Mutating a minibinder against a PIG-L family deacetylase

The target is a PIG-L family deacetylase: MKTLSMAAAGLPLKVLCLGAHADDIEIGAGGTILGLIAAGVRLDVHWCVMSATPERALETRRSAAAFLEGAACAAVEVCGFEDSYFPSQSREIKQFLLALRERVEPDVIFTHSRFDAHQDHQELNKLTTNVFRDHFVLEYEIPKWDGDFVERNTYVPLLPGMIERKIELLMEHFSTQRSKDWFHEDVFRGVARVRGMECRSPSLFAEAFTVRKLALV

The starting minibinder is: MSRLELVDDGKLREYGFEVLEDEDGEPYLKRDGRNVRVRSEIYKRDGDDPYLAFVLYVPKSPDPDDQSDYDIFYAKFDEDGNLLEVKKLN

In silico complex, binder last:
Amino acid sequence: MKTLSMAAAGLPLKVLCLGAHADDIEIGAGGTILGLIAAGVRLDVHWCVMSATPERALETRRSAAAFLEGAACAAVEVCGFEDSYFPSQSREIKQFLLALRERVEPDVIFTHSRFDAHQDHQELNKLTTNVFRDHFVLEYEIPKWDGDFVERNTYVPLLPGMIERKIELLMEHFSTQRSKDWFHEDVFRGVARVRGMECRSPSLFAEAFTVRKLALV
Amino acid sequence: MSRLELVDDGKLREYGFEVLEDEDGEPYLKRDGRNVRVRSEIYKRDGDDPYLAFVLYVPKSPDPDDQSDYDIFYAKFDEDGNLLEVKKLN
Repeated sequence: MKTLSMAAAGLPLKVLCLGAHADDIEIGAGGTILGLIAAGVRLDVHWCVMSATPERALETRRSAAAFLEGAACAAVEVCGFEDSYFPSQSREIKQFLLALRERVEPDVIFTHSRFDAHQDHQELNKLTTNVFRDHFVLEYEIPKWDGDFVERNTYVPLLPGMIERKIELLMEHFSTQRSKDWFHEDVFRGVARVRGMECRSPSLFAEAFTVRKLALV
Repeated sequence: MSRLELVDDGKLREYGFEVLEDEDGEPYLKRDGRNVRVRSEIYKRDGDDPYLAFVLYVPKSPDPDDQSDYDIFYAKFDEDGNLLEVKKLN
């Protein structure tokens, strides 16, 4: 399969990462972000989490710092929207995203999948695509018991060892989540292994995304 | 989201903000008699120009039951708490 590159080593790439809750960005796209940095892409990352308690905000800041080590520029934004109730906050979240568009100029946006069964994830996906109309959007997946494991159309083969680095950072920085069945190294490795199989990743592992539209030249 | 230590209130007054303290000594903001909500905090700790910034929601209506629309401000501070920039985003 012919591969396409988001950016070459030594070149800049402006990335906006949007997550509803702490750990979402890391779970969905963490291996991709680590891989871009390891490949020598000059990442300028705006890492934005829409909802976090004070403890979860601290986890997010520490985790983002670790995942973004070696980025050319990294800013971490933590919002105070109410967890589990994004649909009832749709107006305020949309206002936030419109204002965010005035202060960031991303080349690539990572957000939740439109197929994600979690209503906060769905709402953020809908609002992201409504606000960021002229952007390249990668919709990441969050494995969980909702039964929303569906086909994807875009794969990022992970570099050798990158799945283990991603898992190490997740388990280190989100200790408050270790009691959850879905927050487990076997789940993260298993999903990445299935997606690696689907795209024939040389490392056996990949992260998968949905791309709604892609322009080629 | 934790409510925050806005460390330099001098230039915020030029945009109509008041920096106040609650009963516990914690800082909060008002603008035109309305409580300002800190919607988000932005951290950049490393690199050439580290900063702390806030996105601030100011209700457009004086009616406390009408929280449907906001003026939205961005306020950026350096590591020492000096105000670098305030701008309206909407």

All structures and all changes in binding described here come from computation, not from measurement.

What happens with lysine in place of the binder's Tyr43 and histidine in place of its Tyr70? The mutant ranks far worse than the starting design, which is the reference until something outranks it. In the reference, Tyr43 on the binder's third strand rests against target Arg61 and forms a backbone hydrogen bond with target Val76. Tyr70, on the fifth strand, touches and hydrogen-bonds to target Glu92. The mutant cannot be placed reliably on the target. A lysine near Arg61 could be repelled by the like charge, but the two mutations cannot be separated.

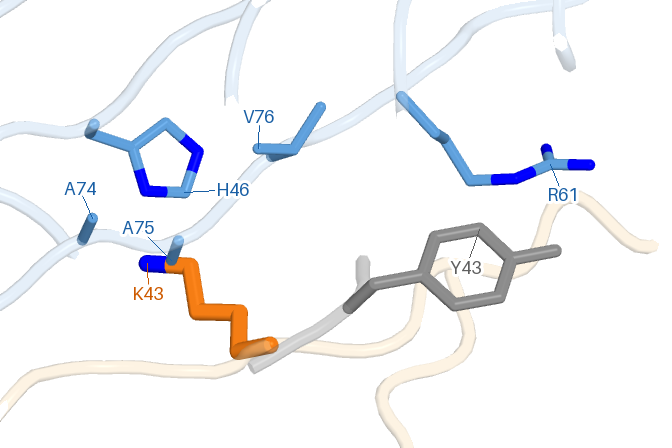
Lysine in place of Tyr43 is laid onto the reference pose near target Arg61 and Val76, with the old side chain gray, the new one orange and target residues blue. These views use one predicted model apiece and draw its polar contacts as dashes; the text goes by what most predictions agree on, which may be fewer bonds.

How does the binder fare with asparagine in place of Ile42 and glutamate in place of Tyr43? It ranks far worse and has no trustworthy bound structure. In the reference, Ile42 lies against target Glu77. Isoleucine favors strands while asparagine does not, so the third strand may suffer, though losing the neighboring tyrosine could also matter.

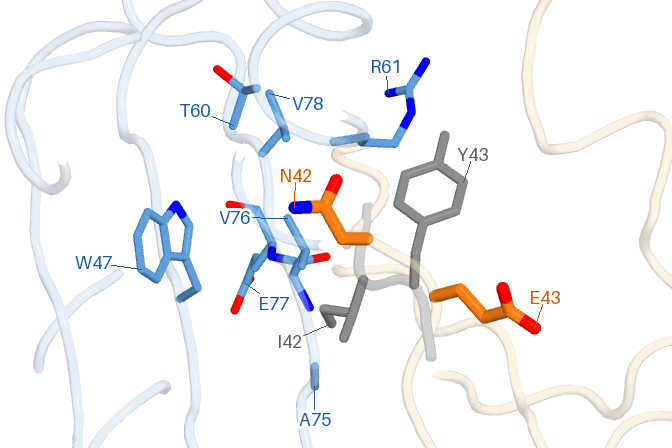
Asparagine in place of Ile42 and glutamate in place of Tyr43 are laid onto the reference pose near target Arg61, Val76 and Glu77.

What about asparagine in place of Ser40 and phenylalanine in place of Tyr70? This pair is predicted to weaken binding greatly. Both mutations remove a hydrogen-bonding hydroxyl: that of Ser40, on the third strand, meets target Glu77, and that of Tyr70 meets target Glu92. Ser40 also fits against target Cys79, where asparagine may be too large. The mutant's position on the target is too uncertain to check this.

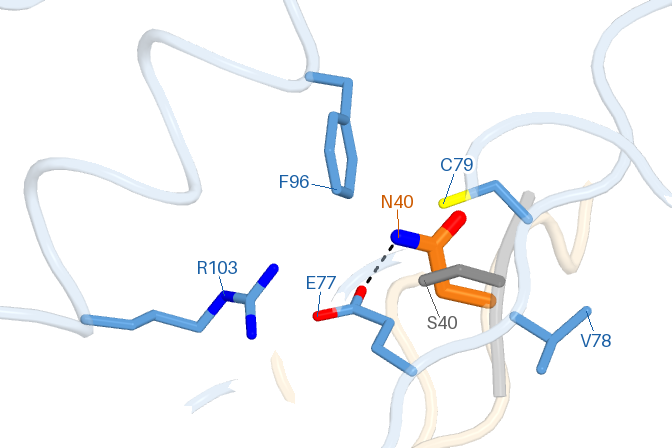
Asparagine in place of Ser40 is shown with target Glu77, Cys79 and Phe96.

What comes of tryptophan in place of both Ile42 and Ser68? The result ranks far below the reference. Trp42 still touches target Glu77 and reaches the target's His46 and Arg103, while Trp68, in a loop, gains a backbone hydrogen bond to target Arg91. Binder Tyr74, however, loses its contact with Arg103. The large ring at position 42 may add contacts at a neighbor's expense.

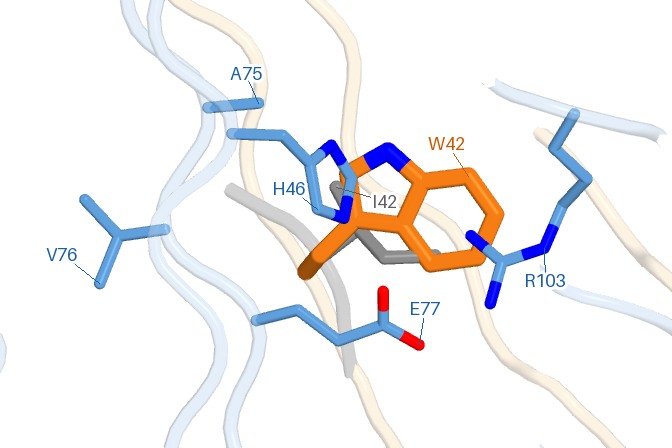
Tryptophan in place of Ile42 is shown with target His46, Glu77 and Arg103.

How does a mutant rank with glutamine in place of Met1, phenylalanine in place of Tyr57 and arginine in place of Ile72? It ranks worse. Tyr57, on the fourth strand, hydrogen-bonds to the backbone of Glu92 and Phe96 in a target helix. Phenylalanine stays against that helix but cannot make these bonds. On the fifth strand, Arg72 keeps isoleucine's contact with target Gln95 and loses the one with target Ala99, a small nonpolar residue that probably suits a hydrophobic partner. Gln1 only grazes target Pro54.

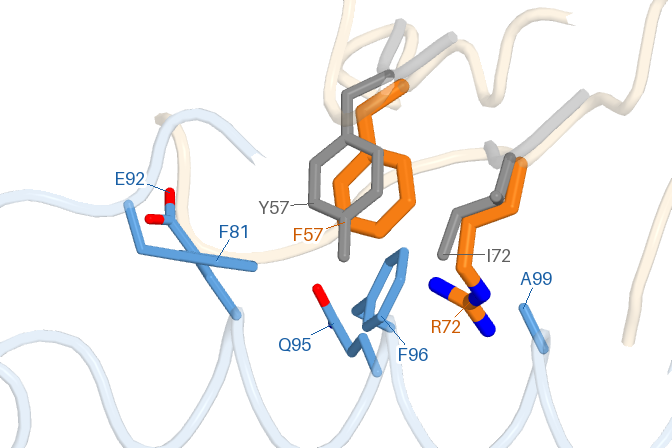
Phenylalanine in place of Tyr57 and arginine in place of Ile72 are shown with target Glu92, Gln95, Phe96 and Ala99.

What is the effect of glycine in place of Ser40 and phenylalanine in place of Lys44? Predicted binding is much weaker. Without a side chain, Gly40 loses the hydrogen bond to target Glu77 and hardly reaches target Cys79. Further along the strand, Phe44 touches target Ala75 where lysine touches target Cys73. Glycine's flexibility may also loosen the strand, although its share of the loss is not isolated.

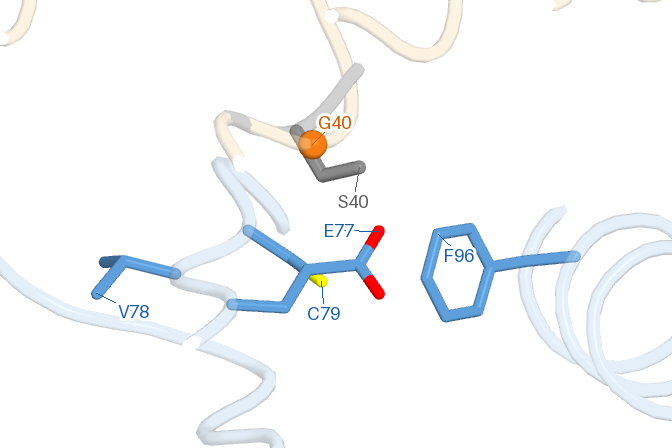
Glycine in place of Ser40 is shown with target Glu77, Val78 and Cys79.

What follows from tryptophan in place of Tyr51, arginine in place of Tyr57 and glutamine in place of Asp69? The mutant ranks far worse. Arg57 gives up tyrosine's hydrogen bonds and its contact with target Phe96. Gln69 loses a loop hydrogen bond to target Gln95, and Trp51 loses a faint contact with target Ala75. The binder's Lys44, Val55 and Tyr70 lose packing too. A charged side chain beside the nonpolar ring of Phe96 is one plausible cause.

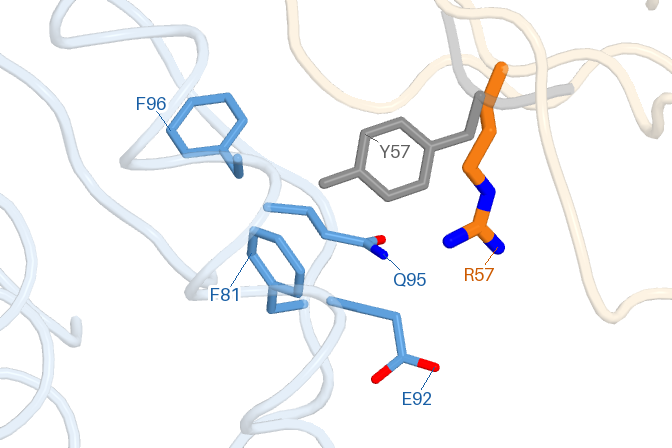
Arginine in place of Tyr57 is shown with target Phe81, Glu92 and Phe96.

And tryptophan in place of Ile42, with methionine in place of Leu89? This combination ranks far worse. Met89, in a loop, keeps leucine's contact with target Ala99. Trp42 spreads across the target's His46, Ala75, Glu77 and Arg103, and binder Asp46 gains a contact with target Cys73. These contacts do not explain the drop, but two poor mutants sharing Trp42 cast suspicion on its bulk.

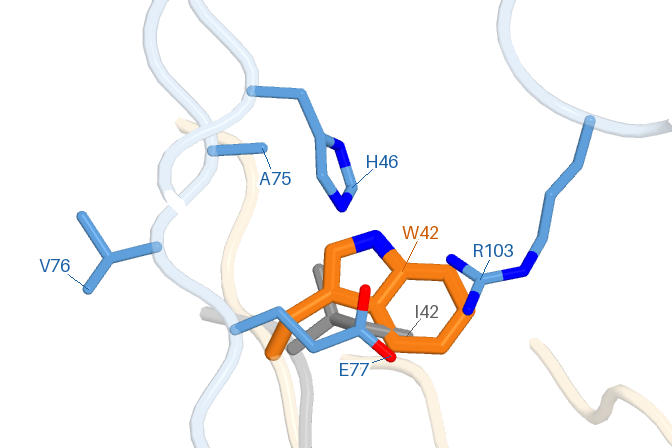
Tryptophan in place of Ile42 is shown with target His46, Ala75, Glu77 and Arg103.

How does the binder respond to leucine in place of Ile42 and threonine in place of Tyr70? Its ranking is about unchanged, and the reference stays. Leu42 lies against target Glu77 as isoleucine does, while Thr70 has no lasting contact with the target. Elsewhere, binder Arg3 and Ser68 gain contacts with target Arg61 and Arg91, and binder Lys44 and Asp69 lose theirs with target Cys73 and Gln95. Tyr70's bond to target Glu92 thus seems dispensable, at least in this combination.

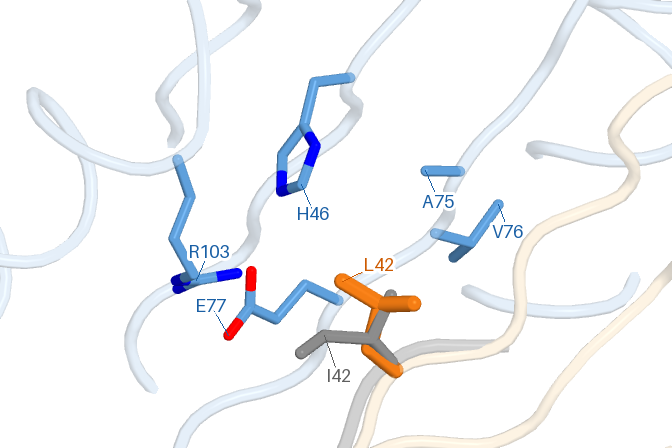
Leucine in place of Ile42 is shown with target Ala75, Val76 and Glu77.

What do histidine in place of Arg39 and asparagine in place of Asp69 do? They are predicted to weaken binding sharply. Arg39, on the third strand, pairs with the backbone of target Gly80, lies against the target's Phe81 and Phe96, and forms a salt bridge with target Glu92. Histidine keeps the pairing and aromatic contacts but loses the salt bridge and a further bond to Gly80. Asn69 drops the bond to target Gln95, and the binder's Val55, Tyr57 and Tyr70 lose contacts along the same helix, suggesting a poorer fit across that patch.

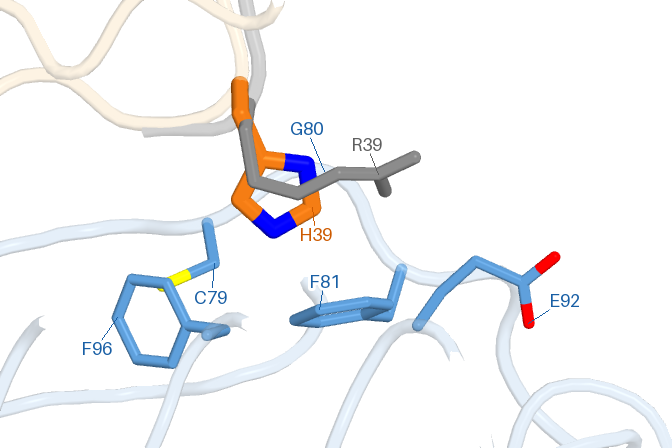
Histidine in place of Arg39 is shown with target Gly80, Phe81, Glu92 and Phe96.

Where does a mutant land with tryptophan in place of Glu41, tyrosine in place of Ile42 and isoleucine in place of Gln67? It ranks far worse, without a dependable bound structure. In the reference, Glu41 pairs with the backbone of target Val78, Ile42 touches target Glu77, and the loop residue Gln67 only brushes target Glu92. Two adjacent large rings may be hard to fit where the binder and target strands meet.

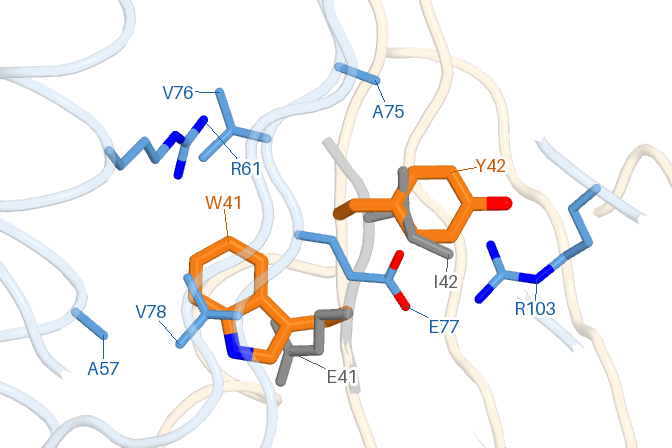
Tryptophan in place of Glu41 and tyrosine in place of Ile42 are shown with target Arg61, Glu77 and Val78.

What happens with valine in place of Arg39 and leucine in place of Ile72? The mutant ranks better and becomes the reference, carrying both mutations forward. Val39 keeps the backbone pairing with target Gly80 and the contacts with target Phe81 and Phe96, with no salt bridge to target Glu92. Leu72 touches target Gln95 but no longer target Ala99. Valine is compact, nonpolar and comfortable in strands, so it may suit the aromatic patch better than arginine or histidine, though neither mutation is tested alone.

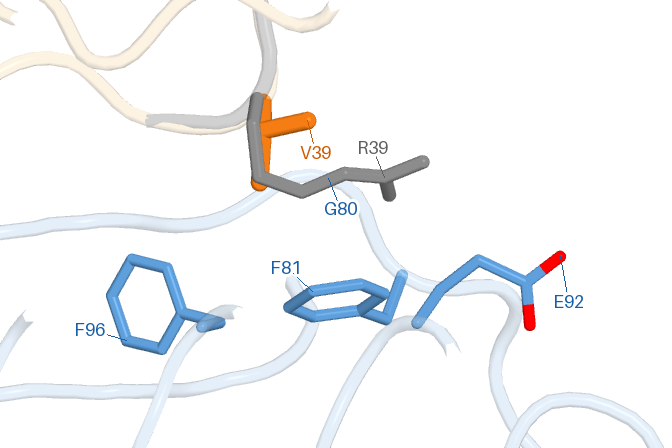
Valine in place of Arg39 is shown with target Gly80, Phe81, Glu92 and Phe96.

What about aspartate in place of Val55, lysine in place of Tyr57 and glutamate in place of Ser68? Binding is predicted to be far weaker, and no convincing complex emerges. In the reference, Val55 on the fourth strand touches target Phe96, Tyr57 bonds to the backbone of the same helix, and Ser68 makes a backbone hydrogen bond to target Arg91. All three become charged, and burying charge near Phe96 is probably costly.

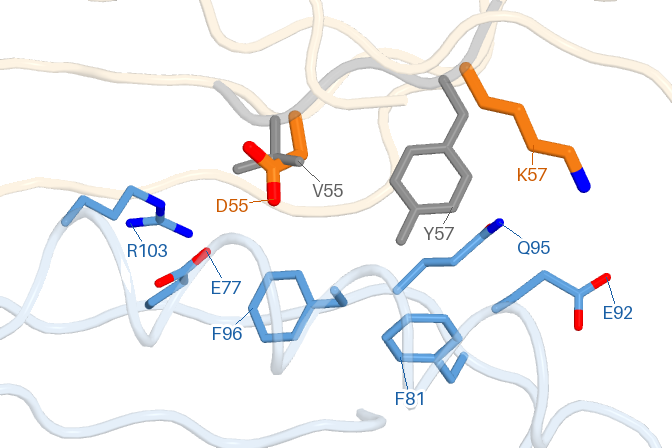
Aspartate in place of Val55 and lysine in place of Tyr57 are shown with target Phe81, Glu92 and Phe96.

How does the binder fare with alanine in place of Asp9 and aspartate in place of Tyr43? The pair is predicted to strengthen binding, and both mutations join the reference. Position 9, in the binder's first helix, has no stable target contact before or after. Asp43 keeps the backbone bond to target Val76, while binder Glu41 trades its salt bridge with target Arg61 for a backbone hydrogen bond. A short acidic side chain may suit the positive Arg61 nearby. Charge is no guarantee, however, since the mutant with Glu43 and Asn42 ranks far worse.

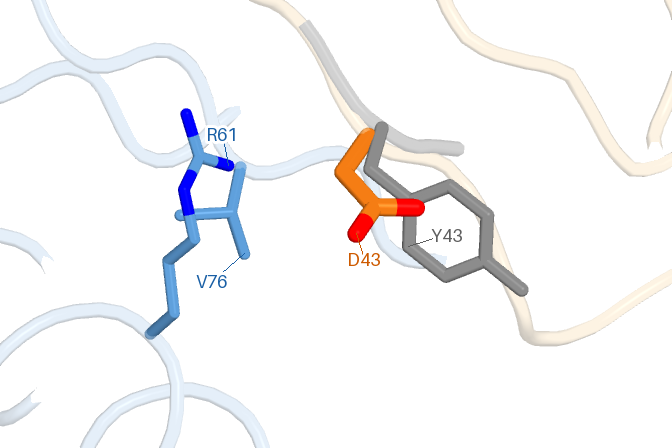
Aspartate in place of Tyr43 is shown with target Arg61 and Val76.

What is the effect of lysine in place of Glu41 and asparagine in place of Asp46? The mutant ranks far worse, and its placement is uncertain. In the reference, Glu41 makes backbone hydrogen bonds with the target's Arg61 and Val78, whereas Asp46 only skims target Ala74. Both mutations strip negative charge from the third strand, and Lys41 may be repelled by Arg61.

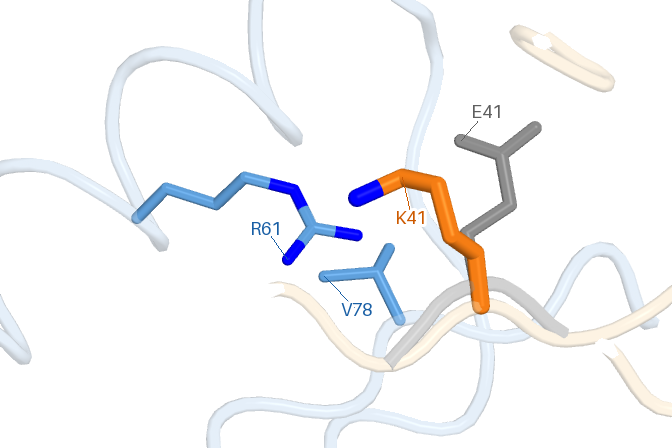
Lysine in place of Glu41 is laid onto the reference pose near target Arg61 and Val78.

What comes of isoleucine in place of Lys44, methionine in place of Tyr57 and isoleucine in place of Leu72? Together they rank better, and this mutant takes over as the reference. Restoring Ile72 recovers the contact with target Ala99. Ile44 only brushes target Ala74 and Ala75, and Met57 grazes target Glu92 without tyrosine's hydrogen bonds. Binder Asp69 also loses its bond to target Gln95. On the third strand, however, Arg37 gains a bond to the backbone of target Gly80, Ile42 reaches target Ala75, and Asp43 settles against target Arg61. Better seating of this strand may outweigh the losses.

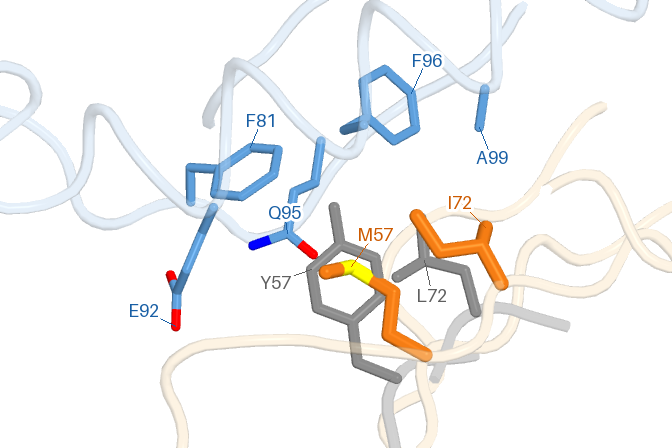
Isoleucine in place of Leu72 and methionine in place of Tyr57 are shown with target Glu92, Gln95, Phe96 and Ala99.

What do valine in place of Gly47 and aspartate in place of Lys87 do? They are predicted to weaken binding greatly, so neither is kept. Gly47, in the loop after the third strand, pairs with the backbone of target Ala72, and valine loses that bond. Asp87 loses lysine's slight contact with target Glu102. Binder Ile44 gains packing against target Ala75, but its neighbors Ile42, Asp43 and Arg45 lose contacts with the target's Ala75, Arg61 and Leu68, respectively. The loop may need a backbone shape that glycine adopts more easily than valine.

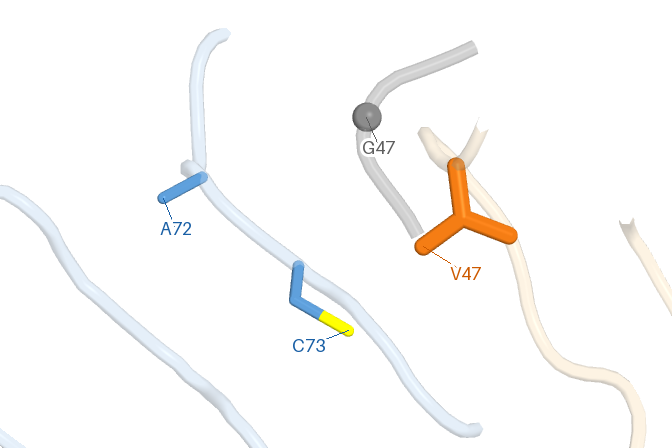
Valine in place of Gly47 is shown with target Ala72 and Cys73.

The best design overall ranks far better than the start and has a confidently predicted interface. It carries Ala9, Val39, Asp43, Ile44 and Met57, with position 72 back at isoleucine.

Its sequence is: MSRLELVDAGKLREYGFEVLEDEDGEPYLKRDGRNVRVVSEIDIRDGDDPYLAFVLMVPKSPDPDDQSDYDIFYAKFDEDGNLLEVKKLN

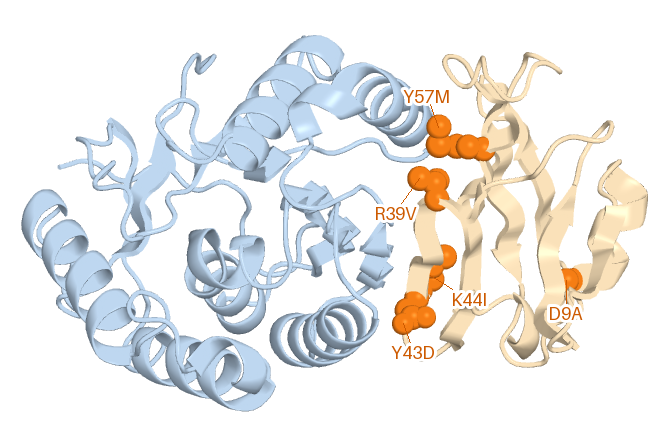
The final complex is shown with the target pale blue, the binder pale orange and the side chains that differ from the start as orange spheres.

The predictions favor a binder whose third strand pairs with the target backbone, with binder positions 39, 41, 43 and 45 meeting target Gly80, Val78, Val76 and Ala74, and binder Gly47 extending the pairing to target Ala72. Modest side chains do best along this stretch: valine at 39 against the target's Phe81 and Phe96, serine at 40 bonding to target Glu77, isoleucine or leucine at 42, and glutamate at 41 and aspartate at 43 near target Arg61.

Against the target helix, they favor hydrophobic contact, with binder Val55 on target Phe96, binder Ile72 and Leu89 on target Ala99, and binder Tyr74 on target Arg103. Position 57 accepts uncharged methionine or tyrosine, and salt bridges link binder Arg37 and Asp69 to target Glu92 and Arg91.

Because every mutant combines mutations, preferences at single positions remain inferences. With that caution, the predictions argue against large rings at binder positions 41 and 42, lysine at 41 or 43, charge at 55, 57 or 72, and giving up Ser40 or Gly47.